Designing a minibinder against a thioredoxin-like fold protein

The target is a thioredoxin-like fold domain-containing protein from Comamonadaceae.

Target sequence: MARHAGLAMDGRRRRTLIVSLAAGGFGAASVRAAALPAPGSLASALALALRNGQPLLVLASTDGCAWCKLVRDNYLEPLRREQGLQAVQLDLGSRAGLVDFAGAASTHEELLRRWRVQVAPTLLFFGRDGREVAARLVGMAPDFYGAYLDQRLAAARRSLA

Starting binder: EKERHYLRIVFEVKGKEYSMMFVFLDFDDEEAKEFAEEFLEQIREMLEANGIDEKTIEEVLEEIDEKMEEFFEEYRRERRRR

Here is the predicted structure of the unmutated complex.
């Protein structure tokens, strides 16, 4: 890993580094998240969530994404198990079929493009009428993700009240 | 069979390090611009929640924006070689 930009003049208080690692898929199959279901119907998943007074969470993920696994395992799966939260997964670039919030046939890729979801992990919060009811979480911030998720869930739940 | 690109943005403000990571498959120019705008707004919210003053936030966001532009420019250059 290389750190270049932002080191020179203000390294003790502020610096910015952007590192890009171009990688082919590494052991992606072994990291596949079996913990979150792929939905057959977003309309059905949303109805179940709303029946319980909860938003529907949609995680945009991709194979070989360690950060996506961290979101699933450390945050979403405990919420599903402990609070009955409804969370499902769509995969970037996947042409797997599903039914959207309006009952129309679509694919993971088409829906994610329609929602302008460009990166994994991205966590979206849907409420009534399939509308986003809290700001999405883009990327993974390990030190702050839990607090961010708590704040978004609180906002989404207030919107449903 | 799209190639996965991993991006990690690390910055430090008032002695605290922030790290954010994500993966993407492909960006066109409009998609990269939309992502950058959304991501910078999320960083703003995060820094506000941590009590960082607005002037410092604007300076950090400007620097991050500049570095993301450099990254996407290099990314586009790499795609053109194919």
């Amino acid at each position: 890993m290389a750190r270049h930009a932002g080191l020179a003049m203000d390294g003790r208080r502020r610096r910015t580094l952007i590192v890009s690692l171009a990688a082919g898929g590494f052991g992606a199959a072994s990291v596949r998240a079996a913990a979150l279901p792929a939905p057959g119907s977003l309309a059905s998943a949303l109805a179940l969530a709303l029946r319980n007074g909860q938003p529907l969470l949609v995680l945009a993920s991709t194979d070989g994404c360690a950060w996506c696994k961290l979101v699933r395992d450390n945050y979403l799966e405990p919420l599903r198990r402990e609070q009955g939260l409804q969370a499902v997964q769509l995969d970037l670039g996947s042409r797997a079929g599903l039914v959207d919030f309006a009952g129309a046939a679509s694919t993971h890729e088409e829906l994610l493009r329609r929602w302008r979801v460009q990166v994994a992990p991205t966590l979206l919060f849907f409420g009534r009428d399939g509308r986003e009811v809290a700001a999405r979480l883009v990327g993974m911030a390990p030190d702050f993700y839990g607090a961010y998720l708590d704040q978004r869930l609180a906002a989404a739940r207030r919107s449903l009240a | 069979e799209k190639e996965r690109h991993y991006l990690r943005i690390v910055f430090e403000v008032k002695g605290k390090e922030y790290s954010m990571m994500f993966v993407f498959l492909d960006f066109d120019d409009e998609e990269a611009k939309e992502f950058a705008e959304e991501f910078l707004e999320q960083i703003r919210e995060m820094l506000e929640a941590n009590g960082i003053d607005e002037k410092t936030i604007e300076e950090v966001l400007e620097e991050i924006d500049e570095k993301m532009e450099e990254f996407f420019e290099e990314y586009r250059r790499e795609r053109r070689r194919r």

Nothing here is measured: every structure and outcome is a computed prediction.

We begin by replacing the binder's Y with V at position 6, T with W at 56 and I with D at 64. Y6, in strand 1, hydrogen-bonds to the target's G64 backbone; the others, in helix 2, make no lasting contact. Predicted affinity falls sharply, and the binder cannot be placed reliably. Valine lacks tyrosine's hydroxyl, but any of the replacements could be responsible.

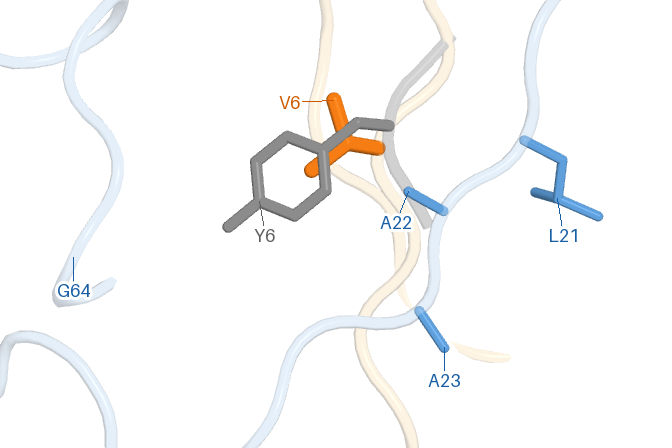
Y to V at position 6 near target G64, with the old side chain gray, the new orange and target residues blue. Each close-up shows one of several predicted models, with close polar atoms joined by dashes; a bond that most other predictions lack is treated as absent in the text.

The next candidate has Y to I at position 18 and V to K at 23, in strand 2, and F to Y at 35, in helix 1. The original residues touch the target's F144, its T62 and C65, and its V119 and V138, respectively. The computed verdict is much worse binding, with no dependable pose. Burying lysine's charge is one plausible cost.

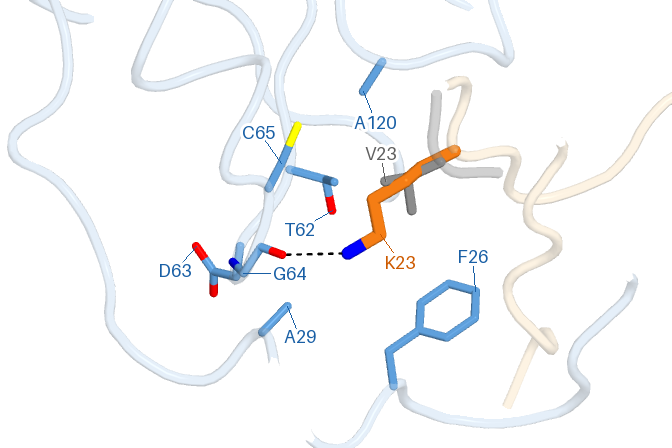
V to K at position 23, with target T62, C65 and A120.

Now take F to M at position 22, in strand 2, where the ring rests against target V119 and G139. Interaction is predicted to be favoured, and this becomes the current lead. Methionine keeps both partners, and its flexible chain may fit this hydrophobic site more easily than a rigid ring.

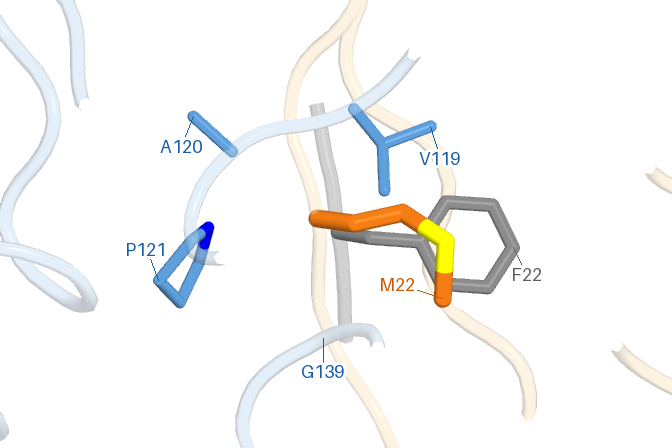
F to M at position 22, with target V119 and G139.

We then try M to W at position 21, L to F at 25 and K to F at 67. M21, in strand 2, touches target W67 and P142; loop residue L25 meets target L92; K67, in helix 2, meets target L17. Compared with the current lead, modelled binding is far looser. Tryptophan loses P142, and the binder's V23 loses target C65, although the phenylalanines find new partners. The added bulk may unseat the strand.

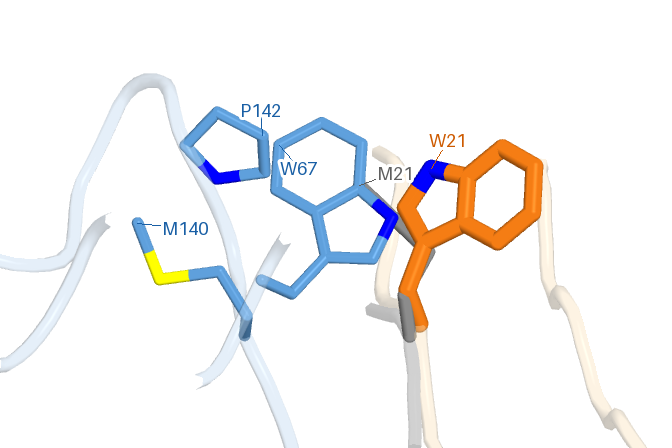
M to W at position 21, with target W67, M140 and P142.

Consider F to L at position 24, a strand 2 residue that only grazes target Q118 and V119. Expected affinity drops steeply. Leucine does contact V119, but the binder's V23 and F27 lose target T62 and Q118, respectively. The ring may therefore support its neighbours' positions.

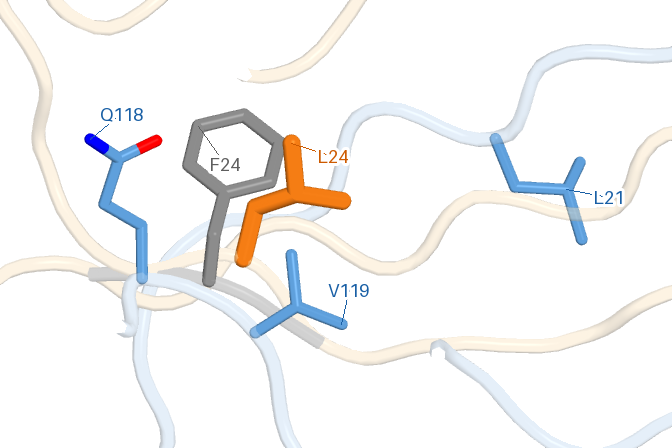
F to L at position 24, with target Q118 and V119.

Next come M to I at position 21, M to V at 22 and Q to M at 42. The methionines touch target W67, P142, V119 and G139, while Q42, in helix 1, hydrogen-bonds to the target's V138 backbone. Binding is predicted to worsen greatly, and no trustworthy pose emerges. Shorter, branched side chains may fit the strand's sites poorly, and methionine cannot replace glutamine's hydrogen bond.

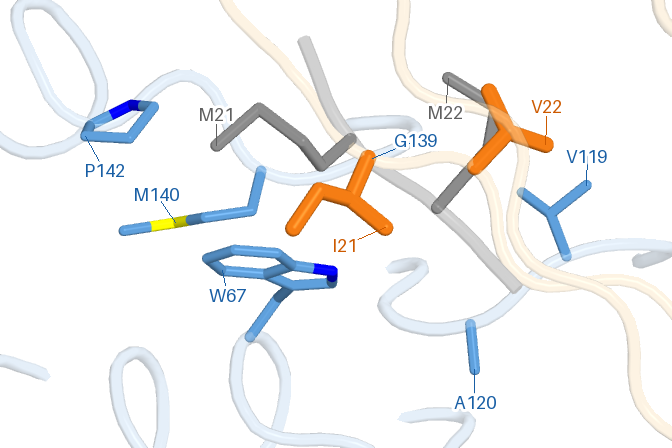
M to I at 21 and M to V at 22, overlaid on the earlier pose, with target W67, V119 and G139.

Another candidate pairs F to S at position 27 with Q to W at 42. F27, in a loop, lies against target Q118 and V119, and Q42 bonds to target V138. The modelled interaction is strongly disfavoured. Serine makes no lasting contact, while tryptophan spreads across target L137 to G139, Y145 and Y148 but lacks the hydrogen bond. Extra surface apparently cannot offset the losses.

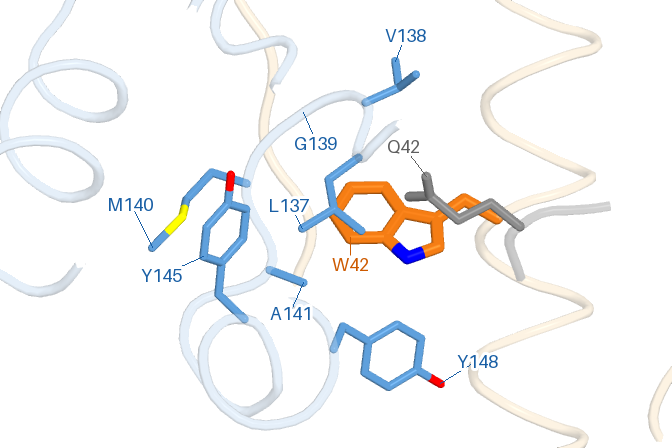
Q to W at position 42, with target V138, Y145 and Y148.

Now F goes to R at position 11, L to Y at 25 and E to L at 34. F11, in strand 1, brushes target T16; L25 touches target L92; E34, in helix 1, forms a salt bridge with target R116. Predicted binding is much looser. Tyrosine gains a hydrogen bond to target T62, but arginine sits beside the like-charged target R15 and leucine cannot form the salt bridge, so electrostatics may be at fault.

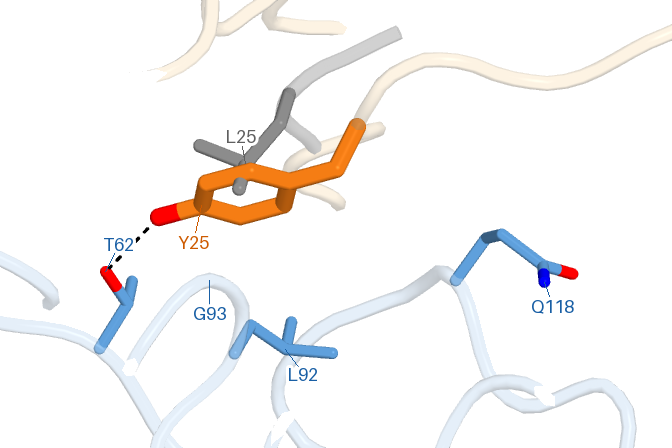
L to Y at position 25, with target T62, L92 and Q118.

Take V to I at position 23 with F to M at 27. V23 touches target T62 and C65, and F27 touches target Q118 and V119. Computed affinity increases, making this the current lead. Isoleucine keeps C65 and the backbone bond to target A120 while reaching target W67; methionine retains Q118. Either could be the better hydrophobic fit.

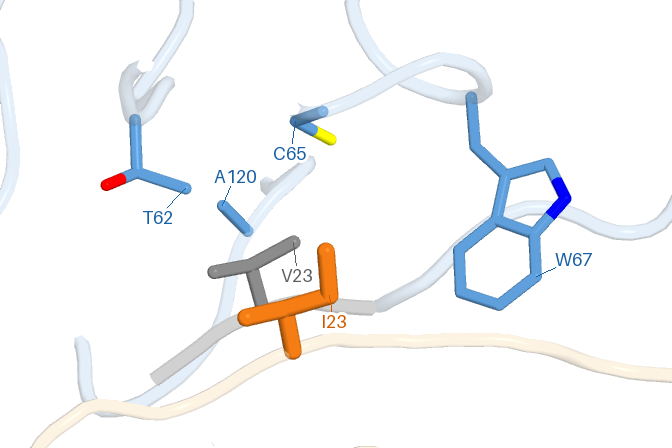
V to I at position 23, with target C65, W67 and A120.

Next are E to Q at position 3, R to Q at 4 and K to A at 67. Loop residue E3 touches target G24, R4 in strand 1 bonds to the target's D63 backbone, and K67 meets target I18. The predicted verdict is steady binding, and the lead stands. Q4 preserves the backbone bond and adds one to target T62, suggesting that hydrogen bonding here needs no charge.

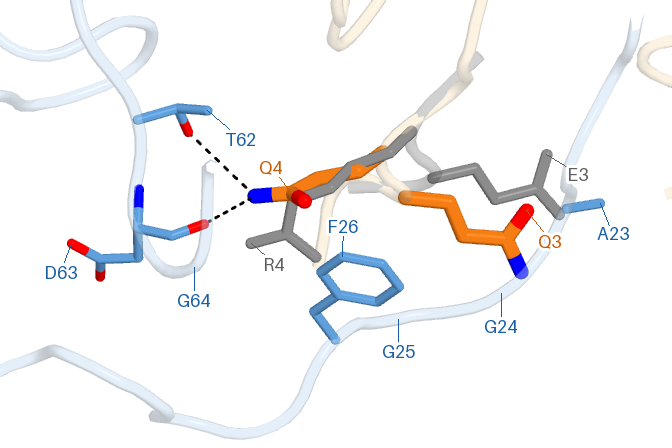
R to Q at 4 and E to Q at 3, with target G24, T62 and D63.

In helix 1, we try E to K at position 31 and Q to E at 42. E31 skims target R113 and Q118, and Q42 bonds to target V138. Interaction is expected to be heavily disfavoured. Lysine touches Q118 and glutamate still bonds to V138, so contacts explain little. A positive charge near R113, or a partly buried negative one at 42, could be costly.

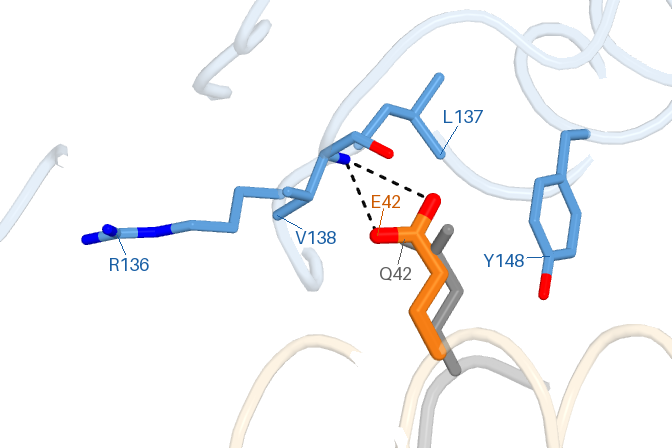
Q to E at position 42, with target L137 and V138.

The following candidate has V to W at position 10, M to Q at 27 and K to H at 67. V10, in strand 1, pairs backbones with target L17; M27 touches target Q118, and K67 target I18. Modelled binding is far looser than the lead's. The other contacts persist, but position 10 loses its pairing, perhaps because tryptophan crowds the strands.

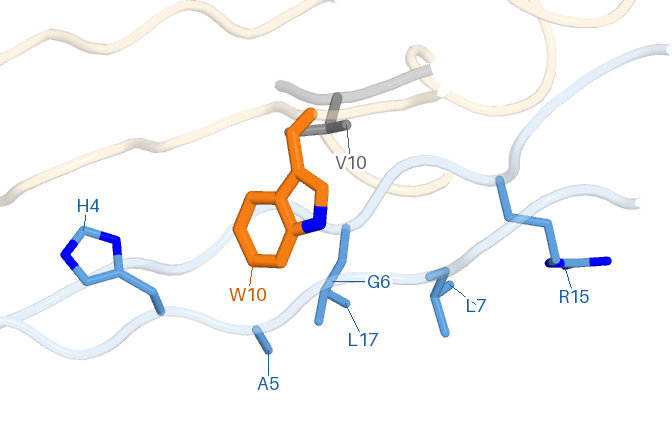
V to W at position 10, with target R15 and L17.

Now comes I to V at position 23 alone, where isoleucine touches target C65 and W67. Predicted affinity is maintained, and the lead keeps isoleucine. Valine loses C65 but holds W67 and the A120 backbone bond. Either residue seems to serve, which points to M27 as the likelier source of the earlier gain.

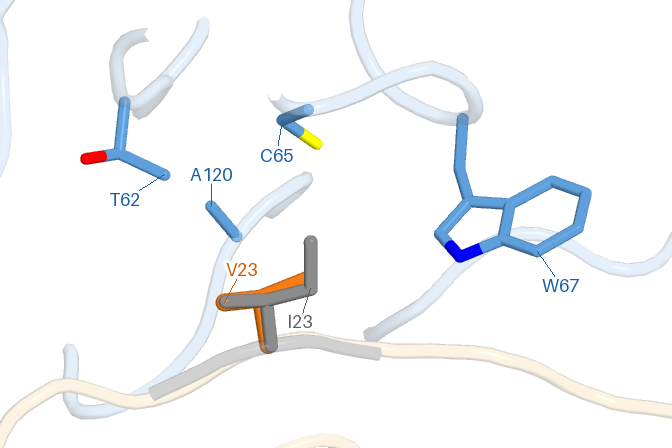
I to V at position 23, with target C65, W67 and A120.

We next combine M to R at position 22 with F to S at 39, in helix 1. M22 touches target V119 and G139, and F39 target V138. Computed binding worsens severely, with no credible placement of the binder. Both replacements put polar groups against a hydrophobic patch, a likely cause.

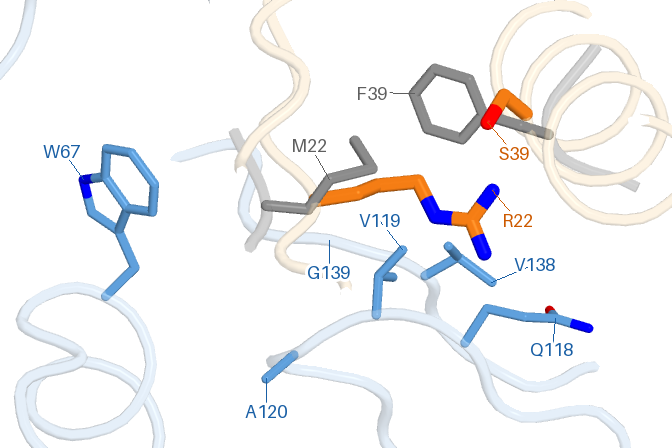
M to R at 22 and F to S at 39, overlaid on the earlier pose, with target V119, V138 and G139.

Consider K to I at position 2, a loop residue that only brushes target G25. Interaction is predicted to be essentially unaffected, so the lead stays. Isoleucine finds no lasting partner, as suits a peripheral position.

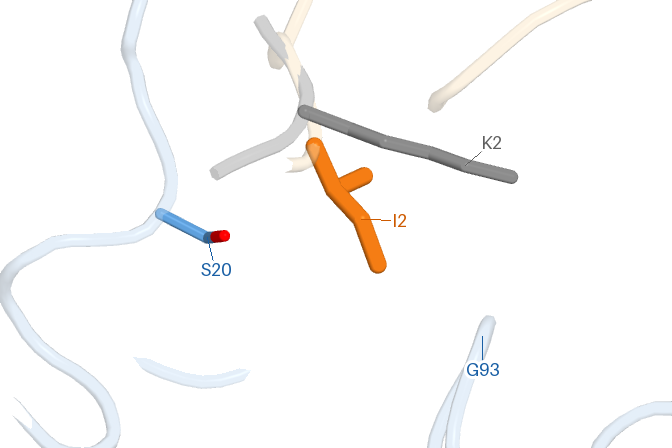
K to I at position 2, with the old binder overlaid on the new pose and target S20 and G93 drawn.

Then come M to G at position 21, M to G at 46 and N to K at 50. M21 touches target W67 and P142; in helix 1, M46 touches target Y148, and N50 grazes target F144 and Y148. Predicted binding is tighter, and this becomes the current lead. G21 keeps the backbone bond to target M140, while G46 makes little contact. K50 bonds to the target's D143 backbone and rests on F144, and the binder's K16 gains a salt bridge with D143. Trimming bulk may let this target loop settle closer, though no replacement is isolated.

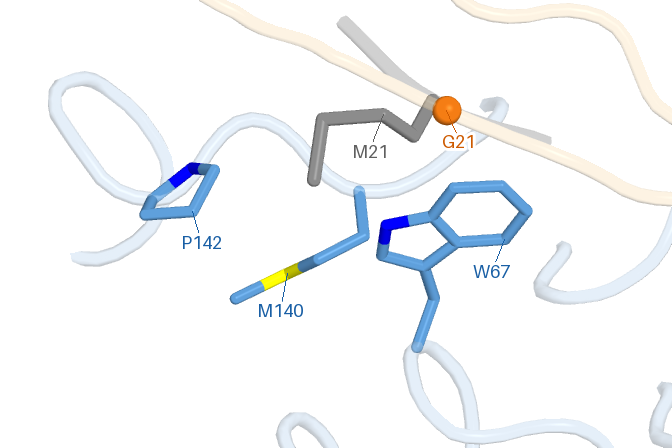
M to G at position 21, with target W67, M140 and P142.

Take F to Y at position 11, where the ring skims target R15 and T16. Expected affinity is maintained, leaving the lead unchanged. Tyrosine sits against T16, but its hydroxyl forms no bond to the target and probably adds little.

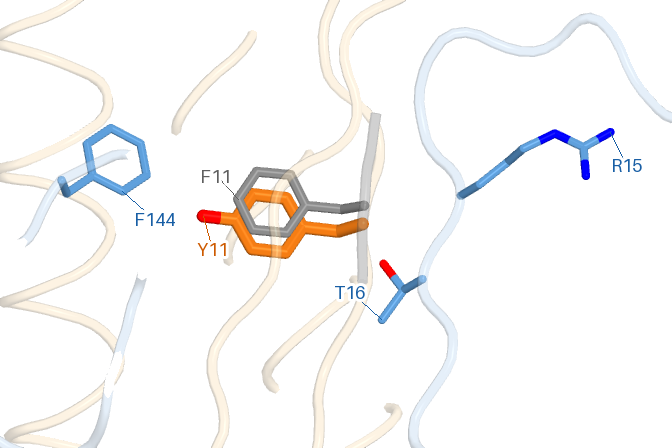
F to Y at position 11, with target R15 and T16.

Now try G to L at position 21, F to Y at 39 and I to V at 64. G21 pairs backbones with target M140, F39 now just grazes target V138, and I64 has no lasting contact. The modelled verdict is steady binding, and the lead stands. Leucine keeps the pairing and reaches target W67, and tyrosine meets V138, but the binder's E38 loses contacts. Glycine is apparently not essential at 21.

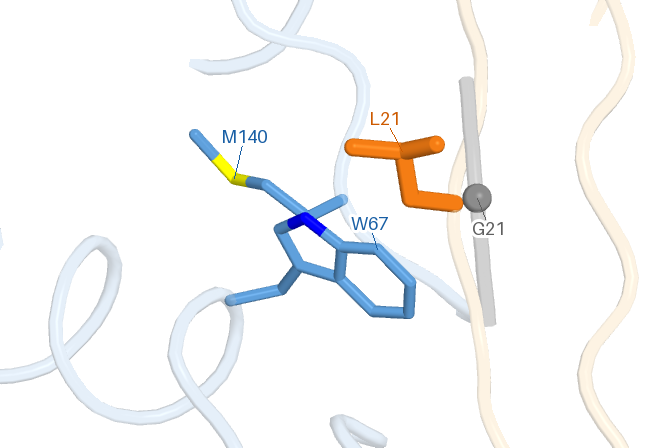
G to L at position 21, with target W67 and M140.

The best design therefore carries G21, M22, I23, M27, G46 and K50, and is predicted to bind far better than the start, in a confidently modelled complex.

Final binder: EKERHYLRIVFEVKGKEYSMGMIFLDMDDEEAKEFAEEFLEQIREGLEAKGIDEKTIEEVLEEIDEKMEEFFEEYRRERRRR

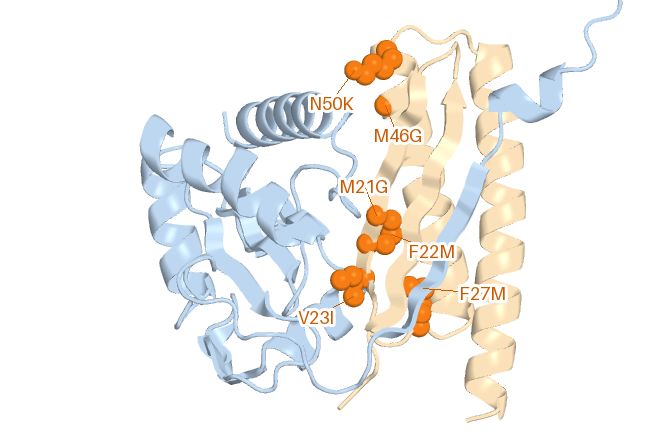
The final complex, with the target pale blue, the binder pale orange and changed side chains as orange spheres.

The predictions favour a binder that preserves backbone pairing, from positions 21 and 23 to target M140 and A120, and from 8 and 10 to target V19 and L17. They favour methionine at 22 against target V119 and G139, isoleucine or valine at 23 beside target W67, phenylalanine at 24, and probably methionine at 27 against target Q118. Position 21 tolerates glycine or leucine.

Along helix 1, the favoured design keeps hydrophobic F35 and hydrogen-bonding Q42 against target V138, with acidic E34 and E45 facing target R116 and R152. Binder lysines at 16 and 50 suit the target's D143 loop. The predictions argue against charge at 22 or 23, tryptophan at 10, 21 or 42, and positive residues beside target arginines, though each of these warnings comes from candidates with several replacements.